Minibinder variants against a DUF86 domain-containing protein

A leucine on the target's first helix lay at the centre of the site, touched by both helix 2 and helix 3 of an 88-residue minibinder. The target was a DUF86 domain-containing protein from Actinomycetota. All structures and effects on binding were computed, not measured.

Target sequence: MTRDDQQRLLDILECVNDLAQISKLTLNDFLSNKIAQRAAERLLEIIGEAANSLGEEFKARHGGVEWRQLIALRHLLAHHYHRVDPQQIWIVITAQIPELVYSLGSDVR

Starting binder: SMNDEEYIKEIEKEIEELVPSMPKDFRELLERAHEELKKAKTAEEKKRAISKMMTILNVVKNFMAPPPKVKKIIEKILKLLEEMDALD

Modelled complex:
Amino acid sequence: MTRDDQQRLLDILECVNDLAQISKLTLNDFLSNKIAQRAAERLLEIIGEAANSLGEEFKARHGGVEWRQLIALRHLLAHHYHRVDPQQIWIVITAQIPELVYSLGSDVR
Amino acid sequence: SMNDEEYIKEIEKEIEELVPSMPKDFRELLERAHEELKKAKTAEEKKRAISKMMTILNVVKNFMAPPPKVKKIIEKILKLLEEMDALD
Repeated sequence: MTRDDQQRLLDILECVNDLAQISKLTLNDFLSNKIAQRAAERLLEIIGEAANSLGEEFKARHGGVEWRQLIALRHLLAHHYHRVDPQQIWIVITAQIPELVYSLGSDVR
Repeated sequence: SMNDEEYIKEIEKEIEELVPSMPKDFRELLERAHEELKKAKTAEEKKRAISKMMTILNVVKNFMAPPPKVKKIIEKILKLLEEMDALD
């Protein structure tokens, strides 16, 4: 893993920990909390930016991760005049982010 | 009272014992953070290196089946950071 990949992975892990705190809310609390929604959106945008910058060898070692979907979500979140449905954001942080971490922590050679 | 340097050395020893049990890429991140802690001269540099260790350990705790040692190391790091802040 290159030094750039190490820094990008650390950036992702920091965001993942912050999203884990947001996911402690209930769905109803999240849907009524615009600050938490905006924080989740920014954290996901940072994850997508880091994923876009990761080297192809690193991504190939973690082929179970849906890299294209993470990177694509970044584009949707970066275009501010069209908001992503907060229920969809909730599914990303409560289901897809744990799957990402599981894949990153899988023992690959 | 125990000083920060002594506490840091305990944390470093426990990190070294933990590293072999970590996933490959998480192990590399922990090793780099440990090297940064060894080279750190200022309290701020030490806090940054320790915060990187905390980030990695929290992911293991929050999303994986962590060894009991991970929770103990996290608690030691939290106490160290609180003591470093109290001296400011």

Round 1. Phe26Ile+Asn58Asp+Phe63Lys replaced binder residues that respectively touched target Leu13, grazed target Asn17 and filled a pocket of target Val16, Ala20, Pro98 and Val101. Predicted affinity fell relative to the start. The binder shifted: Ile26 made no lasting contact, Asp58 met target Gln69 and Gln96, and Lys63 met target Ala95. Losing both rings probably unseated it.

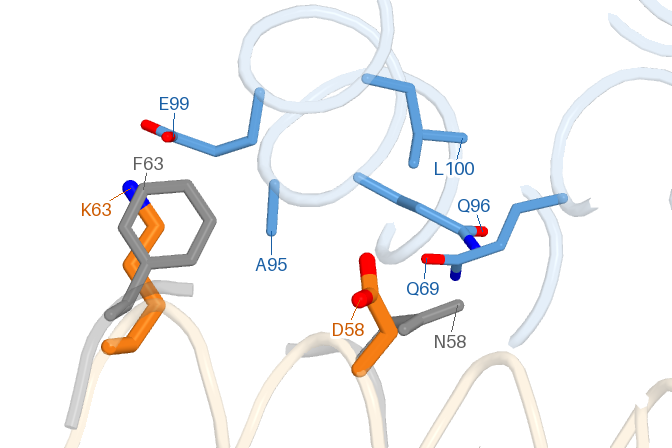
Phe63Lys and Asn58Asp near target Gln69, Ala95 and Gln96, with the old binder laid onto the new pose (old side chains gray, new orange, target blue). The close-ups each come from a single predicted structure, whose polar contacts are dashed; only those that persist from model to model count as bonds in the text.

Round 2. Arg32Lys changed a helix 2 residue that hydrogen-bonded to target Gln6 near target Arg3. Computed affinity stayed about at baseline, and the edit was not kept. Lysine retained the like-charge pairing but lost the bond, which apparently mattered little.

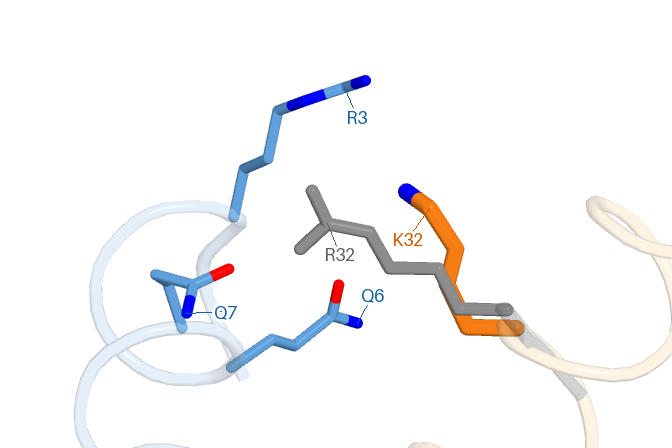
Arg32Lys beside target Arg3, Gln6 and Gln7.

Round 3. Lys52Val+Thr55Gln+Phe63Asp altered helix 3 where it met target Leu10, Leu13, Glu14, Asn17 and the pocket. The combination seemed highly unfavorable to predicted binding. The binder could not be placed reliably, perhaps because a charge now faced the nonpolar pocket, though no edit was isolated.

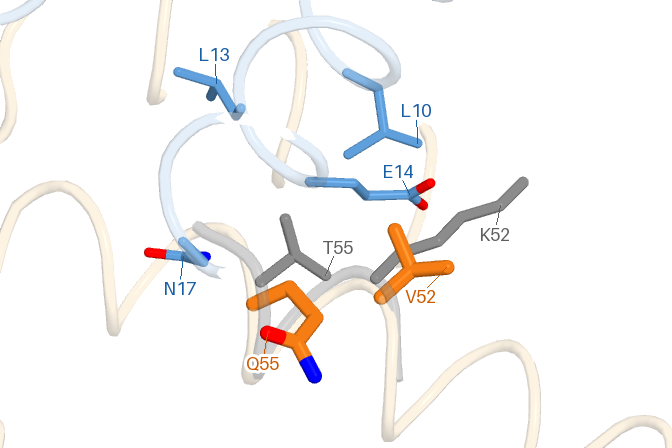
Thr55Gln and Lys52Val laid onto the earlier pose, near target Leu10, Leu13, Glu14 and Asn17.

Round 4. Lys24Glu+Thr55Leu+Val59Tyr changed a lysine near target Arg61 and two residues on target Leu13 and Asn17. The modelled complex showed impaired binding. Glu24 found no stable partner, Leu55 stayed on target Leu13 and Glu14, and Tyr59 extended to target Val16 and Val101. Tyrosine may have crowded binder Phe63, which lost target Pro98.

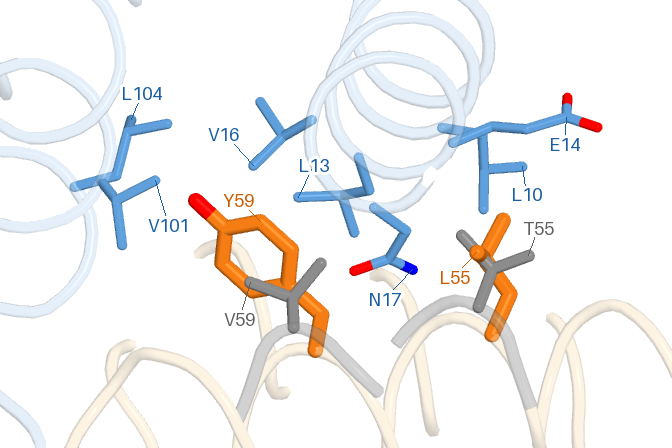
Thr55Leu and Val59Tyr with target Leu13, Glu14, Val16 and Val101.

Round 5. Leu29Tyr replaced a helix 2 leucine lying against target Met1, Gln6 and Leu9. By the model's reckoning, this was a far weaker binder than the start. No dependable pose emerged, suggesting that a rigid, bulky ring fitted this spot poorly.

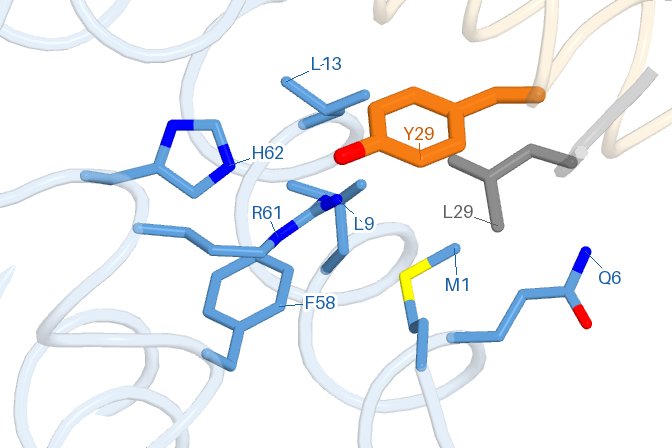
Leu29Tyr among target Met1, Gln6, Leu9 and Leu13.

Round 6. Thr55Leu alone replaced the threonine that touched target Leu13 and Glu14 and shared a backbone hydrogen bond with target Asn17. Predicted affinity was on a par with the start, which was retained. Leucine touched the same residues, while binder Val59 and Asn62 lost their bonds to target Asn17. Nonpolar packing may have offset those losses.

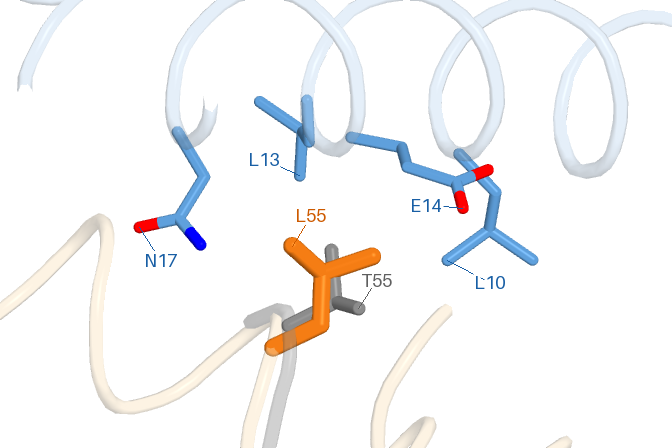
Thr55Leu against target Leu13, Glu14 and Asn17.

Round 7. Lys24Thr+Phe63His changed the lysine near target Arg61 and the ring in the pocket. Against the start, the pair sharply lowered computed affinity. The binder's placement became uncertain. Histidine, smaller and more polar, plausibly suited the pocket badly, although Lys24Thr could have contributed.

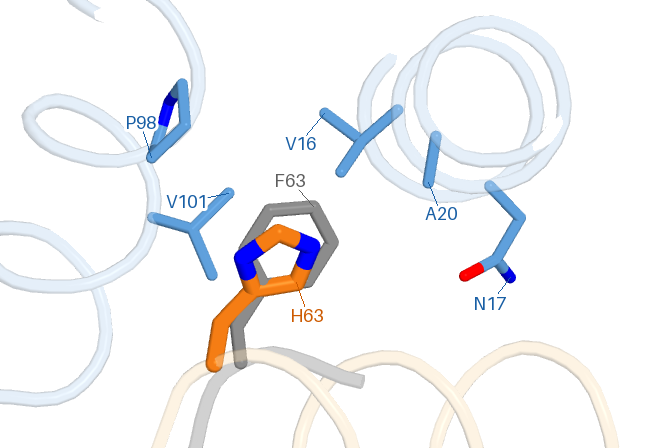
Phe63His with target Val16, Ala20, Pro98 and Val101.

Round 8. Glu28Met+Asn62Ser replaced a residue resting on target Met1 and one hydrogen-bonded to target Asn17. The pair appeared unfavorable to modelled binding. Met28 still touched target Met1, but Ser62 had no lasting contact, probably being too short to make the bond.

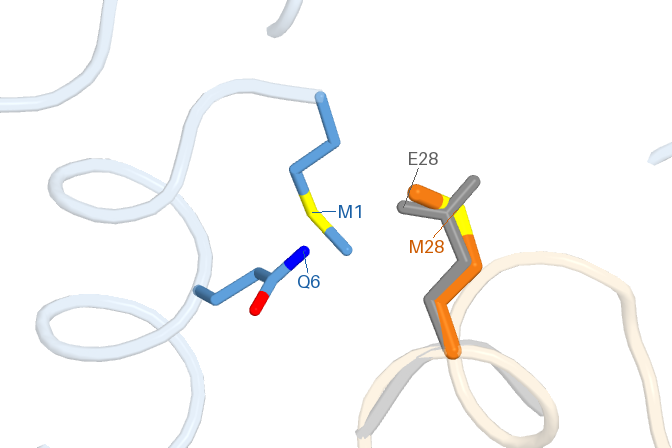
Glu28Met beside target Met1 and Gln6.

Round 9. Lys52Tyr+Asn58Ser altered helix 3 residues that leaned on target Leu10 and brushed target Asn17. Predicted binding was severely impaired. With no trustworthy pose, contacts could not explain why, though tyrosine may have been too bulky to replace a flexible lysine.

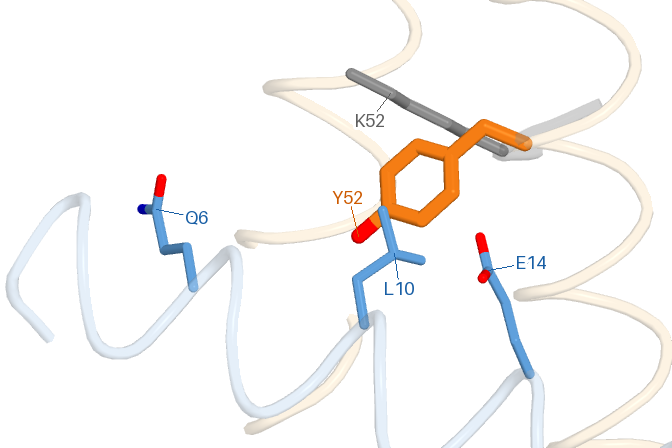
Lys52Tyr laid onto the earlier pose, near target Gln6, Leu10 and Glu14.

Round 10. Ile56Val shortened a helix 3 side chain that rested on target Leu10. The model judged the variant a stronger binder, and it became the best design so far. Valine only grazed target Leu10 and Leu13, so trimming may have eased crowding between the helices.

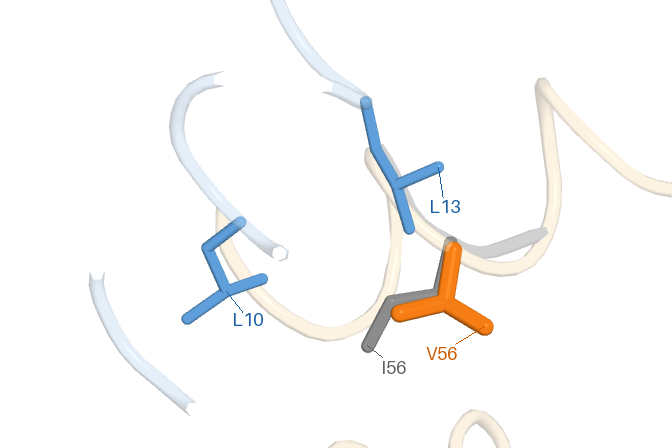
Ile56Val facing target Leu10 and Leu13.

Round 11. Asp25Ile+Glu28Trp+Thr55Tyr replaced an aspartate that salt-bridged target Arg61 and hydrogen-bonded target His62, a glutamate on target Met1, and the threonine on target Leu13 and Glu14. Predicted affinity dropped far below the best design so far. The binder found no clear seat, possibly because two large rings obstructed close packing.

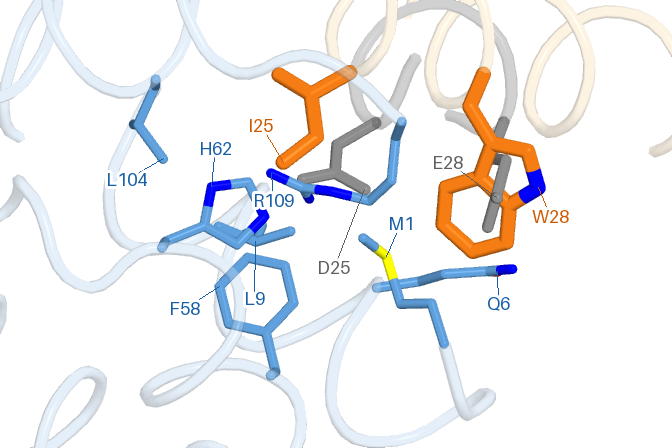
Asp25Ile and Glu28Trp near target Met1, Leu9, His62 and Leu104.

Round 12. Lys24Glu+Asp25Met changed two helix 2 residues near target Arg61, including its salt-bridge partner. The pair left computed affinity near baseline and was not kept. Met25 nestled among target Leu9, Phe58, His62, Trp67 and Leu104, while Glu24 made a backbone hydrogen bond with target Asp107 despite their like charges. Nonpolar packing probably compensated for the lost bridge.

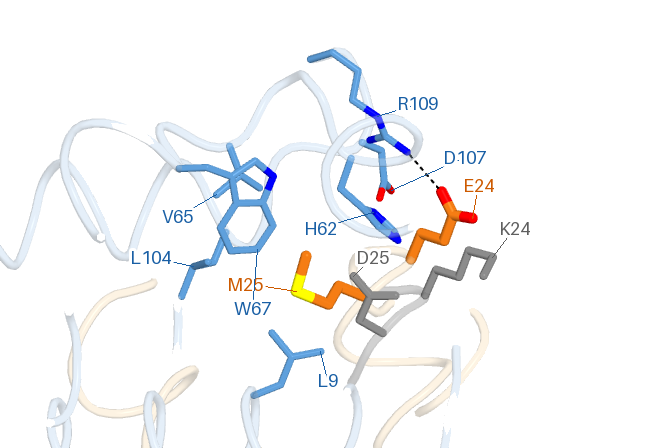
Asp25Met and Lys24Glu with target Leu9, His62, Trp67, Leu104 and Asp107.

Round 13. Phe63Tyr added a hydroxyl to the ring in the pocket. It seemed inconsequential for predicted binding and was not carried forward. Tyrosine kept the pocket contacts and hydrogen-bonded to the backbone of target Val16, so the ring itself likely did most of the work.

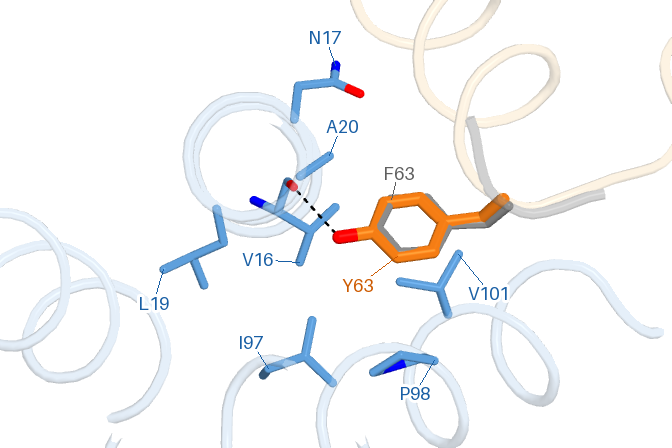
Phe63Tyr among target Val16, Ala20, Pro98 and Val101.

Round 14. Phe63Leu put a smaller nonpolar side chain in the same pocket. The modelled complex showed poorer binding. Leucine reached only target Val101, and binder Asn62 lost target Asn17 and Ala20. Hydrophobicity without enough reach was apparently insufficient.

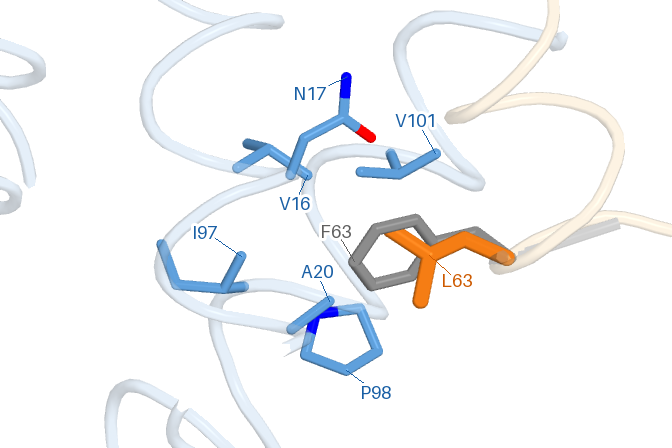
Phe63Leu among target Val16, Ala20, Pro98 and Val101.

Round 15. Arg27Ala+Asp88Leu changed a helix 2 residue and the binder's last residue, neither in lasting contact with the target. By the model's reckoning, this was a far stronger binder, and both edits were kept. Neither new residue engaged the target. Binder Phe26 gained target Leu9 and Leu104, binder Met64 gained target Gly105, and binder Val59 and Asn62 lost their bonds to target Asn17. The effect was presumably indirect, and the contacts did not reveal its source.

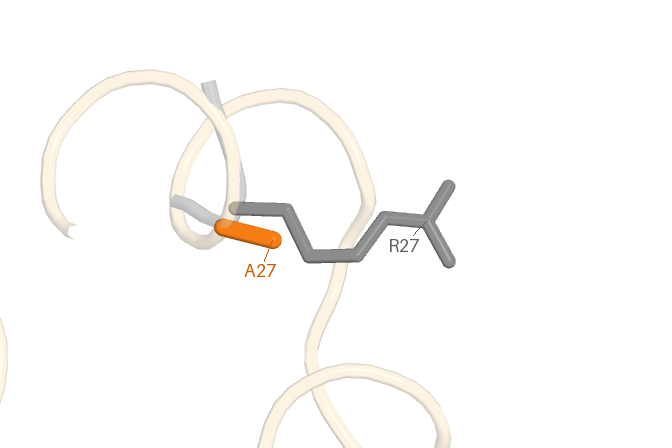
Arg27Ala, with no target residue close enough to draw.

Round 16. Asp25Val+Glu28Ile+Leu29Met replaced the partner of target Arg61, the glutamate on target Met1, and the leucine on target Met1, Gln6, Leu9 and Leu10. The binder showed a predicted gain in affinity, and all three edits were kept. Val25 lay on target Leu104, Ile28 on target Met1, and Met29 across target Met1, Leu9, Leu10 and Leu13. Together they probably matched this leucine-rich surface better.

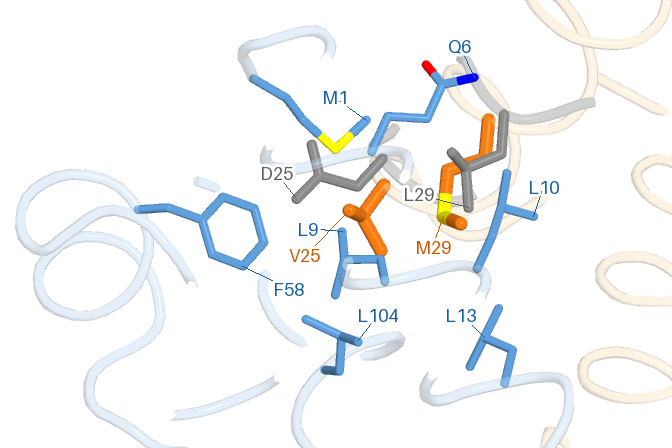
Leu29Met and Asp25Val with target Met1, Leu9, Leu10, Leu13 and Leu104.

Round 17. Met29Phe+Arg32Tyr replaced that methionine and an arginine hydrogen-bonded to target Gln6 and the backbone of target Met1. The pair greatly lowered computed affinity from the best design so far. Phe29 touched target Gln6, Leu9 and Leu10 but not Met1 or Leu13, and Tyr32 merely rested on target Gln6. A stiffer fit and the missing bonds may both have hurt.

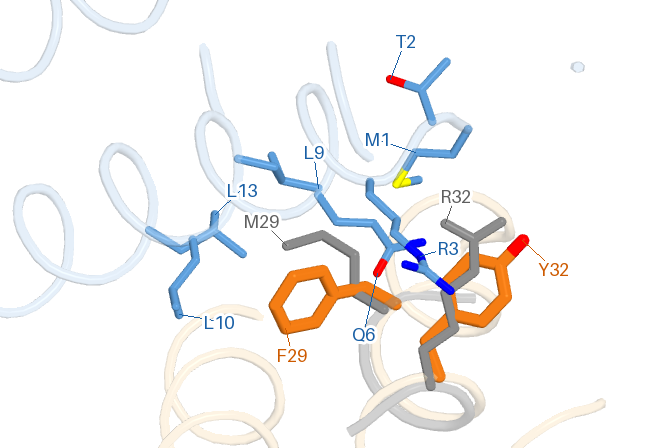
Met29Phe and Arg32Tyr near target Met1, Arg3, Gln6, Leu9 and Leu10.

Round 18. Met29Trp+Arg32Gln+Ala33Leu changed the same two residues and an alanine that grazed target Gln6. The set seemed strongly unfavorable to predicted binding. Trp29 lacked the contact with target Leu10, Gln32 bonded only to target Gln6, and Leu33 found no partner. Binder Val25 and Ile28 lost target Leu104 and Met1, suggesting that the large ring displaced helix 2.

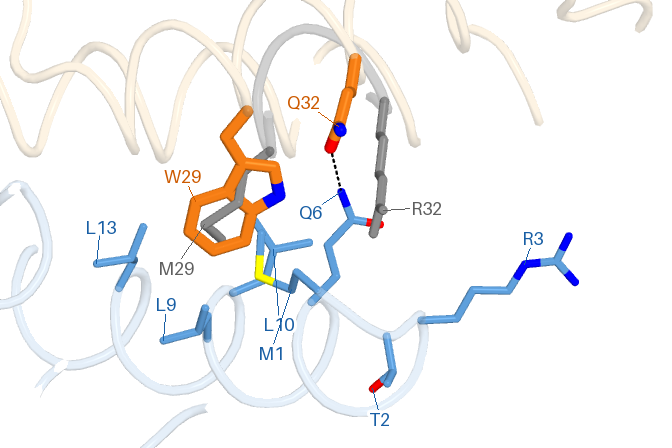
Met29Trp and Arg32Gln near target Met1, Gln6, Leu9 and Leu13.

The best design overall came from round 16 and carried Asp25Val+Arg27Ala+Glu28Ile+Leu29Met+Ile56Val+Asp88Leu. It was predicted to bind far better than the start, with a confidently modelled interface.

Final binder: SMNDEEYIKEIEKEIEELVPSMPKVFAIMLERAHEELKKAKTAEEKKRAISKMMTVLNVVKNFMAPPPKVKKIIEKILKLLEEMDALL

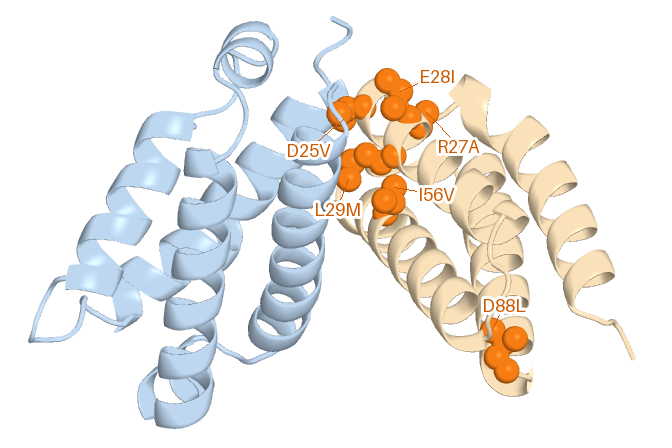
The final complex, with the target pale blue, the binder pale orange and side chains that differ from the start as orange spheres.

The predictions favored a binder that covered the target's nonpolar surface without crowding it. Binder position 63 needed phenylalanine or tyrosine for the pocket of target Val16, Ala20, Pro98 and Val101. Leucine did worse there, as did combinations containing histidine or a charge. On binder helix 2, Phe26 and the aliphatic set Val25, Ile28 and Met29 covered target Met1 and the nearby leucines, while position 32 accepted arginine or lysine. On helix 3, the predictions preferred valine to isoleucine at 56 and allowed threonine or leucine at 55, with Lys52 and Val59 resting on target Leu10 and Leu13. Away from the interface, they favored binder Ala27 and Leu88 as a pair. They disfavored every variant with an aromatic ring at binder position 29, 52, 55 or 59, although only Leu29Tyr was tested alone.